Mutations in a minibinder against a fimbrial usher protein

The target is a fimbrial outer membrane usher protein from Enterobacteriaceae, possibly a single domain of it.

Target sequence: MVDFETETSKPFYFLARRADGEPLTFGYEVEDDEGNNVGLVGQGSRVFIRTEKVPVSVKVATDKQQGLFCKITFDKQIDENNVYICR

Starting binder sequence: NEPVLSPNMSMKEYRAVMKQLMKQLEKKYGKGGIEEAQKAFMKFLKKHRNALYSLFGIDVDKMTKKDGKDFFNADKSL

Predicted complex (target, then binder):
């Protein structure tokens, strides 16, 4: 039986910035703790993810040539009025 | 095979399509044809604007030139 992720996964959106205050790079991929691509950085440094529930953390690519990522952590919910810091 | 985006594809399928697209662009234009590859990439995004909006809330018509370059460069390979 094929797993129907779309039936149990939900879209989440949140604003985020790098620790240095710079926006995340549009189109860069977002990974969960298992290394799965779960989303993308959108316009205005708004991050889109699609997961079953709010994750503990995600990684966002910051430098494709050096393979660098920063990490965003959540406290059980995503506050759409917050600007998360990707460290 | 022509890469195609659909509004209800999984993230895994999306990544596979985009990887296929980037491989085709590199093959067609080579490393020296980056500007042509970027134009073709933007044409692909415009062709699939509805899918991108459905999947990610991305409004292709509001993308800046910088957004387009960043999106094109998101894949590690060209």
């Amino acid at each position: 039986m094929v797993d129907f992720e779309t039936e149990t996964s939900k879209p989440f959106y949140f604003l985020a910035r790098r620790a240095d205050g710079e926006p995340l790079t549009f189109g860069y991929e977002v990974e969960d703790d298992e290394g799965n691509n779960v989303g993308l950085v959108g316009q205005g440094s708004r991050v889109f993810i699609r997961t079953e529930k709010v994750p503990v953390s995600v990684k966002v690519a910051t430098d494709k040539q050096q393979g660098l990522f920063c990490k965003i952590t959540f406290d059980k919910q995503i506050d759409e009025n917050n600007v998360y810091i990707c460290r | 095979n022509e890469p195609v985006l659909s509004p209800n594809m999984s993230m895994k399928e999306y990544r596979a399509v985009m990887k296929q697209l980037m491989k085709q662009l590199e093959k067609k234009y080579g490393k020296g044809g980056i500007e042509e590859a970027q134009k073709a990439f933007m044409k692909f995004l415009k062709k699939h604007r509805n899918a991108l909006y459905s999947l990610f809330g991305i409004d292709v018509d509001k993308m800046t030139k910088k957004d387009g370059k960043d999106f094109f460069n998101a894949d590690k390979s060209l």

All structures and binding effects described here are model predictions, and experiments might show something different.

Tyr14Pro/Phe56Lys, applied to the starting binder, is predicted to yield a much looser binder of the target. Originally, Tyr14 in the binder's first helix and Phe56 in its second both rest against target Leu40, and Phe56 also meets target Phe48. The mutant cannot be placed reliably on the target. Proline probably disturbs the helix, while lysine brings a charge to a hydrophobic patch, but their effects cannot be separated. The starting binder remains the working design, the best so far and the basis for the next mutant.

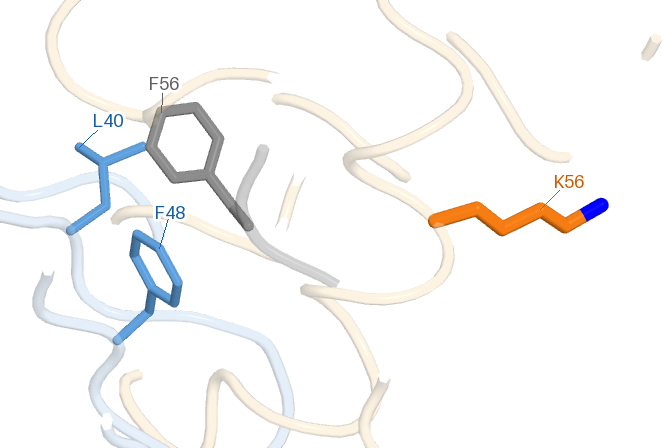
Phe56Lys near target Leu40 and Phe48, with the mutant laid onto the earlier pose; in all close-ups the old side chain is gray, the new one orange and target residues blue. Only one of the repeated predictions is pictured each time, with dashes for its possible hydrogen bonds; the text counts only contacts that most of the models share.

Owing to Asp59Glu/Ala74Leu, the modelled complex weakens. Binder Asp59 lies in a loop and makes a backbone hydrogen bond with target Gln43, while Ala74 in the third helix sits against target Gly27 and Tyr28. The mutant's position on the target is uncertain. Both replacements are larger, and leucine may lack room so close to the target strand, though either mutation could be responsible. Neither is kept.

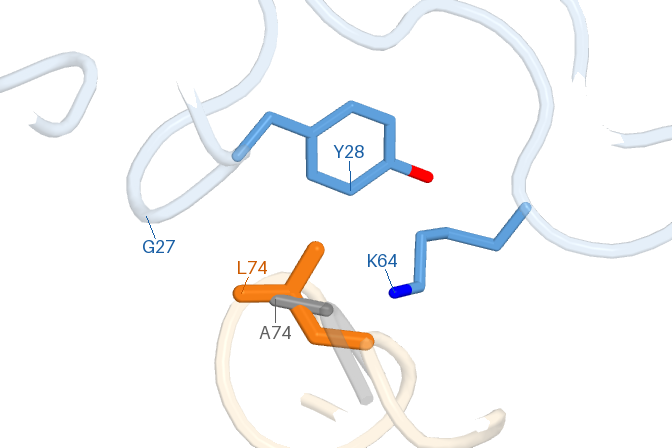
Ala74Leu with target Gly27, Tyr28 and Lys64.

The Leu45Val mutant is expected to gain affinity for the target. Position 45 belongs to the binder's second helix, and neither leucine nor valine touches the target consistently, so the contacts do not explain the gain. The smaller side chain might alter how the binder's helices settle together. Leu45Val enters the working design.

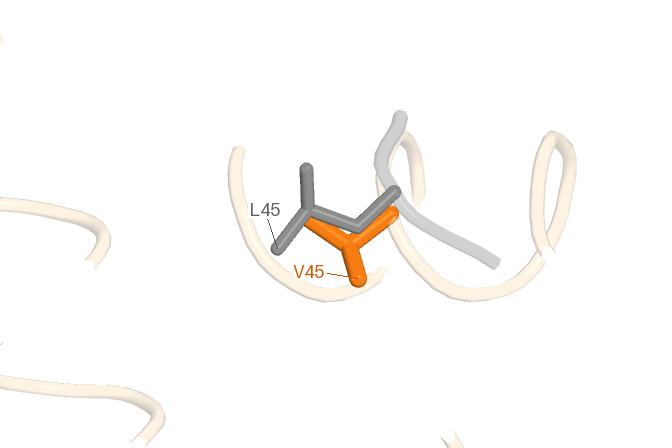
Leu45Val, with no target residue close enough to be drawn.

In silico, Asp59Tyr should lower affinity for the target sharply. The aspartate's hydrogen bond with target Gln43 involves backbone, yet the side chain evidently matters too, since the tyrosine mutant has no well-defined binding position. A short aspartate may help shape this loop, or longer residues may crowd it. Either reading would also fit the earlier mutant containing glutamate. Asp59 is retained.

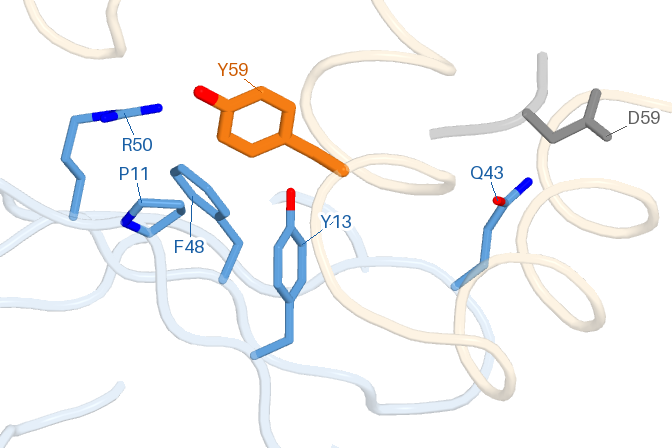
Asp59Tyr laid onto the earlier pose, with target Pro11, Tyr13, Gln43, Phe48 and Arg50.

The Tyr14Val/Phe71Tyr mutant's predicted affinity, compared with that of the working design, is lower. Valine at position 14 no longer reaches target Leu40. In the third helix, tyrosine at position 71 preserves the phenylalanine's contacts with target Phe26 and Gly27, while binder Met11 leaves target Gly39 and picks up Phe48. Losing the Leu40 contact is a plausible cause, although a cost from the added hydroxyl cannot be excluded. The pair is set aside.

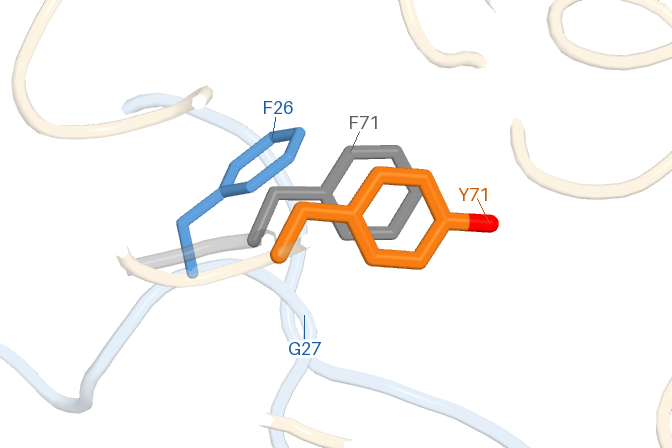
Phe71Tyr with target Phe26 and Gly27.

If Ala74Asn is introduced, the working design is predicted to remain the better binder. In the working design, Ala74 touches target Gly27 and Tyr28 and makes a backbone hydrogen bond with target Lys64. Asparagine keeps all of these and adds a hydrogen bond to the Gly27 backbone, so the contacts alone do not account for the decline. The new bond may fail to repay the cost of fitting a larger, polar group into a close space, and asparagine is also a poorer helix former. Alanine stays.

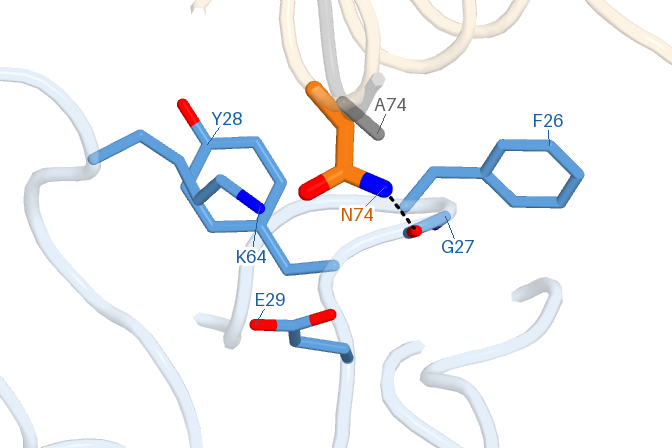
Ala74Asn with target Phe26, Gly27, Tyr28, Glu29 and Lys64.

Ala74Ile, applied to the working design, yields a far looser binder in the prediction. Where alanine lies against target Gly27 and Tyr28, isoleucine leaves the binder without a dependable docking position. Together with the leucine and asparagine mutants, this suggests little spare room between helix and target strand. Isoleucine branches right beside the backbone, which may make its bulk especially hard to accommodate. It is not adopted.

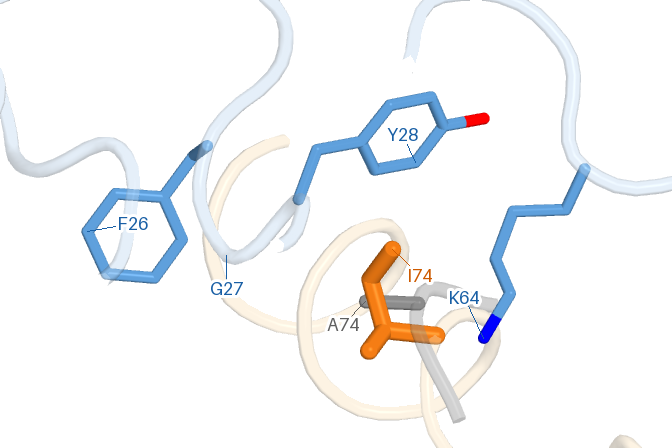
Ala74Ile with target Phe26, Gly27, Tyr28 and Lys64.

With Asn73His, the modelled complex stays about as stable as before. Asn73, in the binder's third helix, has no lasting contact with the target, whereas the histidine mutant forms a backbone hydrogen bond from this position to target Lys64. That bond brings no clear benefit, perhaps because it lies at the rim of the interface, where water competes for it. The working design keeps asparagine.

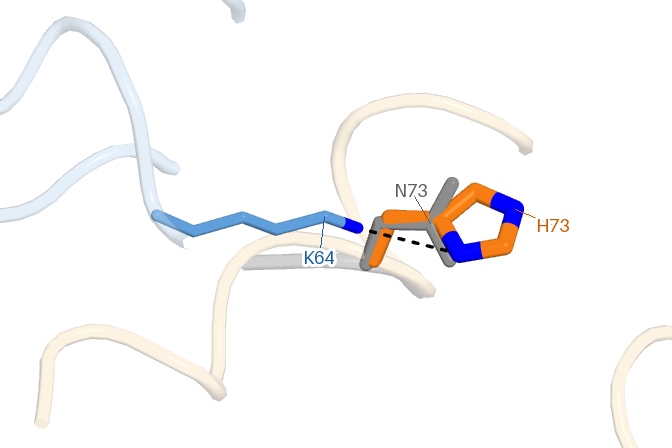
Asn73His with target Lys64.

The Met11Asp/Phe56Glu mutant is expected to lose much of its affinity for the target. Met11 in the binder's first helix normally covers target Val38 and Gly39, and Phe56 covers Leu40 and Phe48. With acidic residues at both positions, no trustworthy binding arrangement emerges. Carboxylates are costly to remove from water and these target residues offer no compensating charge, which probably explains the result without showing which mutation matters more. Both are discarded.

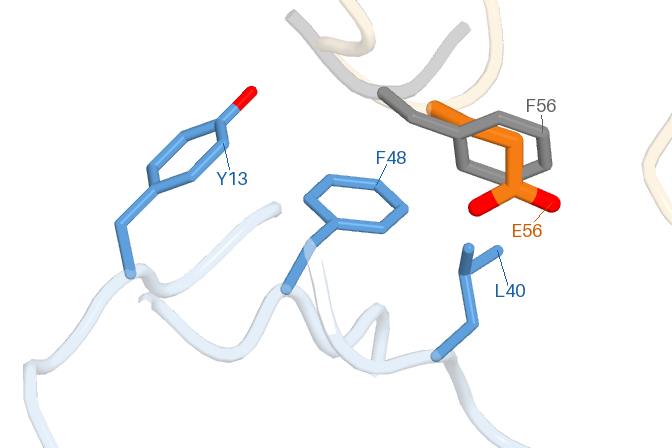
Phe56Glu with target Tyr13, Leu40 and Phe48.

In silico, Phe71Thr should greatly lower affinity for the target. The binder's phenylalanine lies against target Phe26 and Gly27, and with threonine the binding position becomes uncertain. Glycine has no side chain and leaves a flat surface that a ring can cover, here with another aromatic ring beside it. Tyrosine preserved these contacts, but a short, polar threonine probably cannot. Phe71 remains.

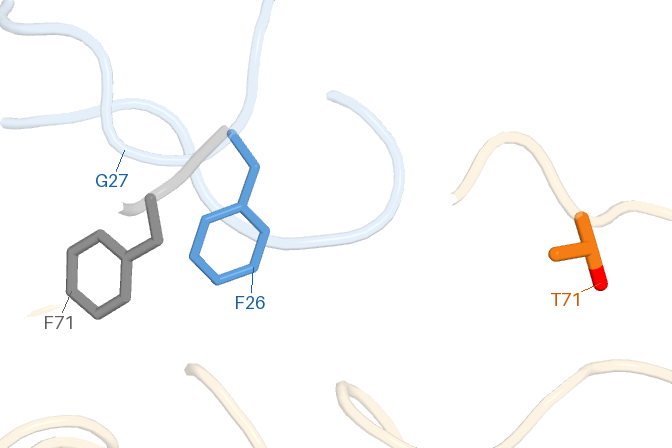
Phe71Thr laid onto the earlier pose, with target Phe26 and Gly27.

The Glu2Pro/Asp75Thr mutant's computed affinity, compared with that of the working design, is higher. Neither position 2, in the binder's opening loop, nor position 75, in its third helix, holds a steady contact with the target before or after. Nearby, however, binder Ser77 now meets target Lys64 and binder Leu78 meets target Glu29, while the backbone hydrogen bond from Ala74 to Lys64 disappears. The end of the helix appears to resettle, and removing negative charge may also contribute. Neither mutation can be credited alone, and both join Leu45Val in the working design.

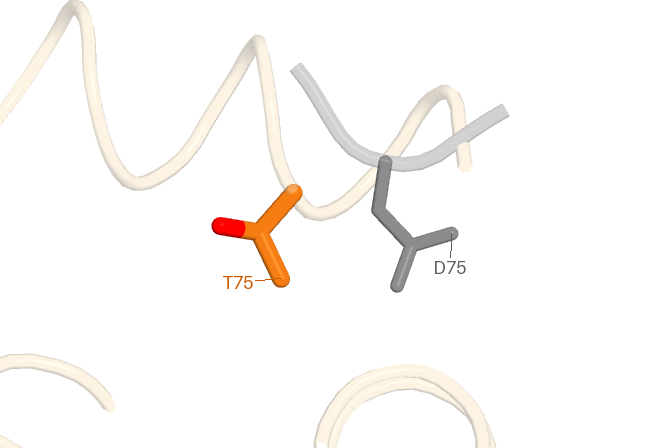
Asp75Thr, with no target residue close enough to be drawn.

If Leu55Ile/Asp70Trp is introduced, the working design is predicted to be the better binder by a wide margin. Leu55 in the binder's second helix only grazes target Phe48, and Asp70 in the third sits against target Thr25. The mutant finds no convincing place on the target. Tryptophan may be too large beside the loop bearing Thr25, or isoleucine may disturb the helix next to Phe56. The pair is not carried forward.

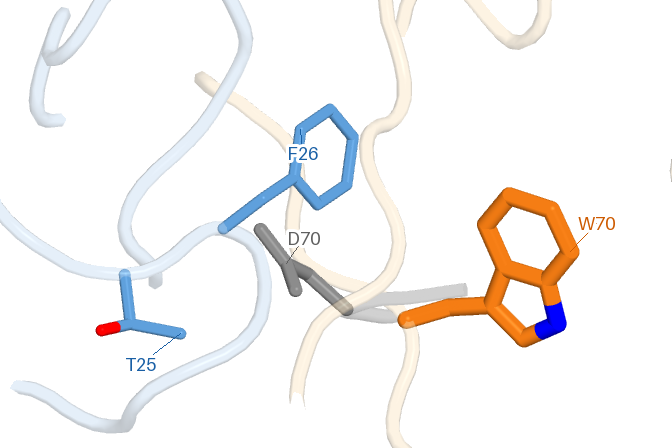
Asp70Trp laid onto the earlier pose, with target Thr25 and Phe26.

Met11Leu/Phe56Trp, applied to the working design, is predicted to yield a much looser binder. Met11 by now extends along target Asn37, Val38 and Gly39, whereas leucine touches only Val38. Tryptophan at position 56 keeps target Leu40 and reaches Gly39, but gives up Phe48. Both replacements are hydrophobic, so the loss suggests that shape matters as well as nonpolar character at one or both sites. Met11 and Phe56 are retained.

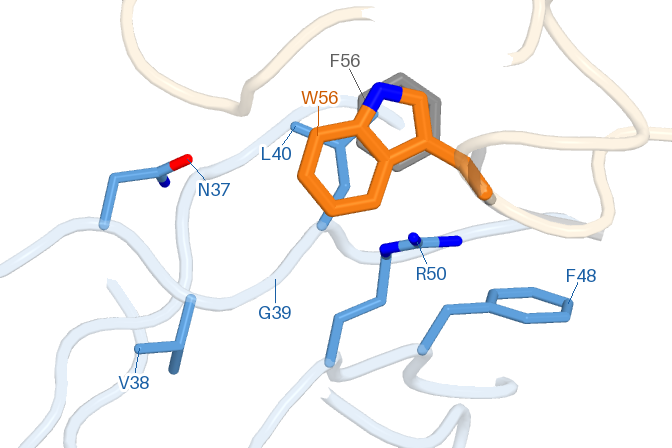
Phe56Trp with target Asn37, Val38, Gly39, Leu40, Phe48 and Arg50.

Owing to Met22Ala, the modelled complex strengthens. This position in the binder's first helix makes no consistent target contact as either methionine or alanine, so the contacts offer no explanation. Alanine favors helices and might steady the one that presents Met11, Tyr14 and Arg15 to the target. Met22Ala is added to the working design.

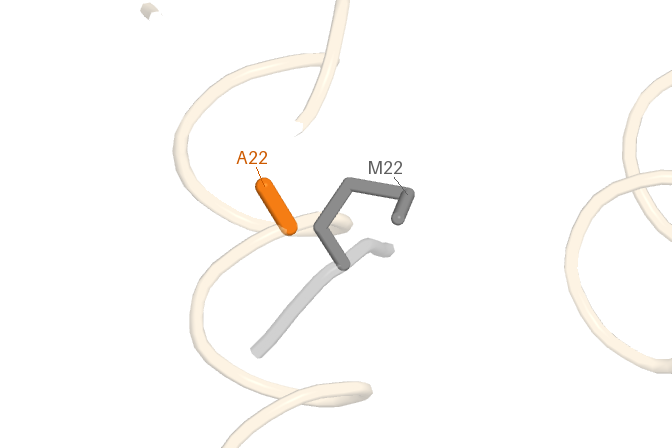
Met22Ala, with no target residue close enough to be drawn.

The Phe56Ile mutant is expected to suffer a large loss of affinity for the target. Isoleucine still touches target Leu40 but no longer reaches Phe48. Other contacts also lapse: binder Met11 with target Asn37, binder Phe71 with target Gly27, and binder Ser77 with target Lys64. This mutation isolates position 56 and suggests that a ring spanning Leu40 and Phe48 helps seat the whole binder, in keeping with the earlier mutants carrying lysine, glutamate or tryptophan there. Phenylalanine stays.

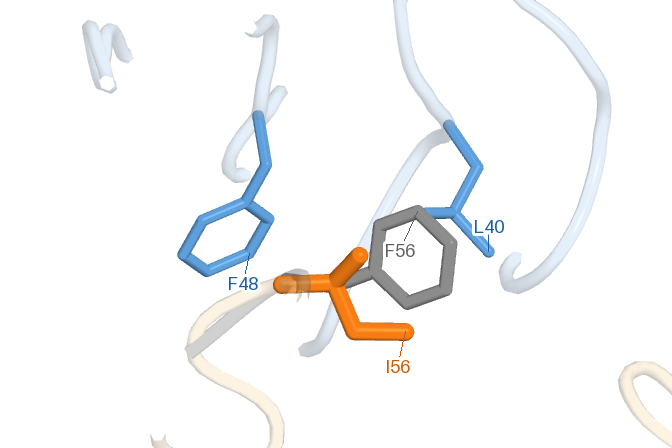
Phe56Ile with target Leu40 and Phe48.

In silico, Met63Glu should lower affinity for the target steeply. Met63, in the loop before the binder's third helix, lies against target Phe26 and Gln43. With glutamate, the binder's placement is no longer reliable. The side chains are of similar length, so the likely difficulty is the exchange of a flexible, nonpolar group for a charge against the Phe26 ring. The mutation is dropped.

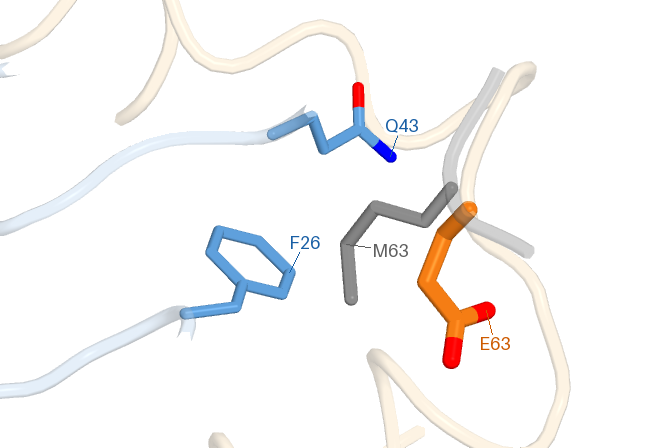
Met63Glu with target Phe26 and Gln43.

The Arg15Thr mutant's predicted affinity, compared with that of the working design, is lower. Binder Arg15, which began against target Asn37, at this stage lies against target Glu29 and forms a salt bridge with it, despite the nearby positive charge of target Lys64. Threonine instead makes a hydrogen bond to Asn37, and binder Met63 loses its contact with target Gln43. The salt bridge appears to be worth more than the new bond, even allowing for repulsion from Lys64. Arg15 is kept.

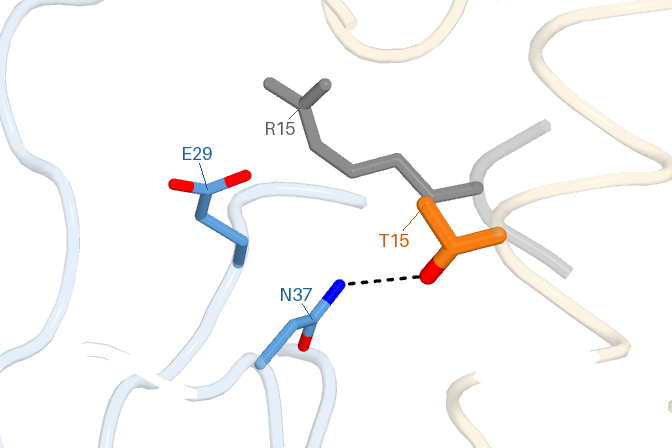
Arg15Thr with target Glu29 and Asn37.

If Tyr14Ile/Asp67Glu is introduced, the working design is predicted to remain by far the better binder. Isoleucine, like valine earlier, fails to hold the contact that Tyr14 makes with target Leu40. Glutamate at position 67, in the third helix, keeps the aspartate's contact with target Phe26 and extends to Gln43, while binder Met63 loses Gln43. The shorter residue at position 14 may leave a gap, and glutamate may displace Met63, but their shares are unresolved. Neither is adopted.

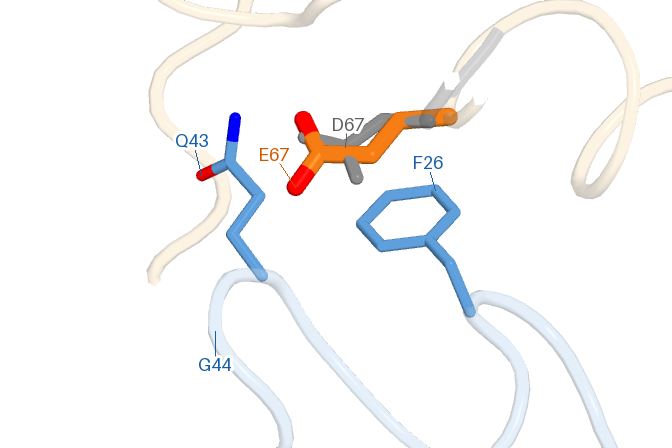
Asp67Glu with target Phe26, Gln43 and Gly44.

Ile58Phe/Ala74Gly, applied to the working design, yields a far looser binder in the prediction. Ile58, in the loop after the second helix, touches target Phe26; phenylalanine adds Leu40, Val41 and Gly42, while binder Met63 again loses target Gln43. Glycine at position 74 gives up alanine's contacts with target Gly27 and Tyr28 and makes only a backbone hydrogen bond with Lys64. The larger ring may crowd its neighbors, and glycine may loosen the helix as well as removing a well-fitted methyl group. Either could explain the result, and both are left out.

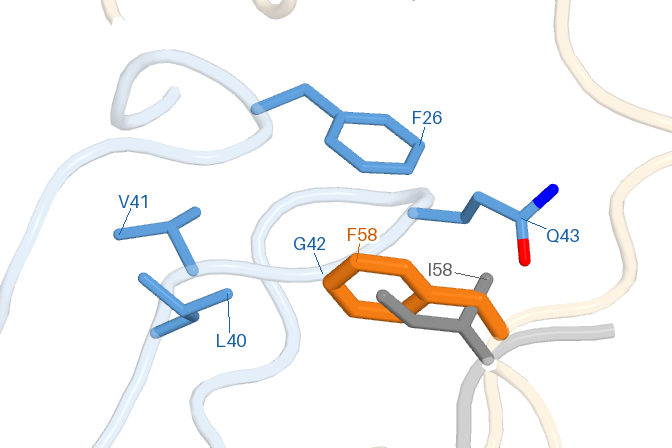
Ile58Phe with target Phe26, Leu40, Val41, Gly42 and Gln43.

The best design overall carries Glu2Pro/Met22Ala/Leu45Val/Asp75Thr. It is predicted to bind far better than the starting binder, and its interface is modelled with confidence.

Final binder sequence: NPPVLSPNMSMKEYRAVMKQLAKQLEKKYGKGGIEEAQKAFMKFVKKHRNALYSLFGIDVDKMTKKDGKDFFNATKSL

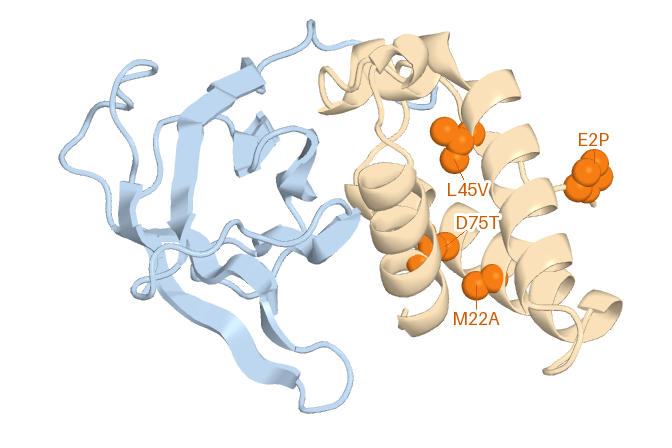
The final complex, with the target in pale blue, the binder in pale orange and side chains that differ from the start as orange spheres.

The predictions favor a binder that closely covers the target's exposed hydrophobic residues, Leu40 and Phe48 in one area and Phe26 in another. The first area suits phenylalanine at binder position 56, supported by a long aromatic side chain at 14 and a flexible methionine at 11 along target Asn37 to Gly39, although positions 11 and 14 were changed only alongside other mutations. Target Phe26 suits an aromatic ring at binder position 71 and nonpolar methionine at 63, with Ile58 and Asp67 completing its surroundings. Alanine is preferred at 74, against target Gly27 and Tyr28. Among polar residues, the predictions favor arginine at 15, paired with target Glu29, and a short aspartate at 59 beside target Gln43. Binder Asp70 and Ser77 line the edges at target Thr25 and Lys64.

The predictions disfavor new charges on the hydrophobic patches, smaller replacements for the aromatic residues, and added bulk at positions 59 and 74. An extra hydrogen bond or a broader contact does not by itself improve predicted affinity. Every mutation carried forward lies at a position without steady target contact, so the predictions favor preserving these interface side chains and refining the binder around them.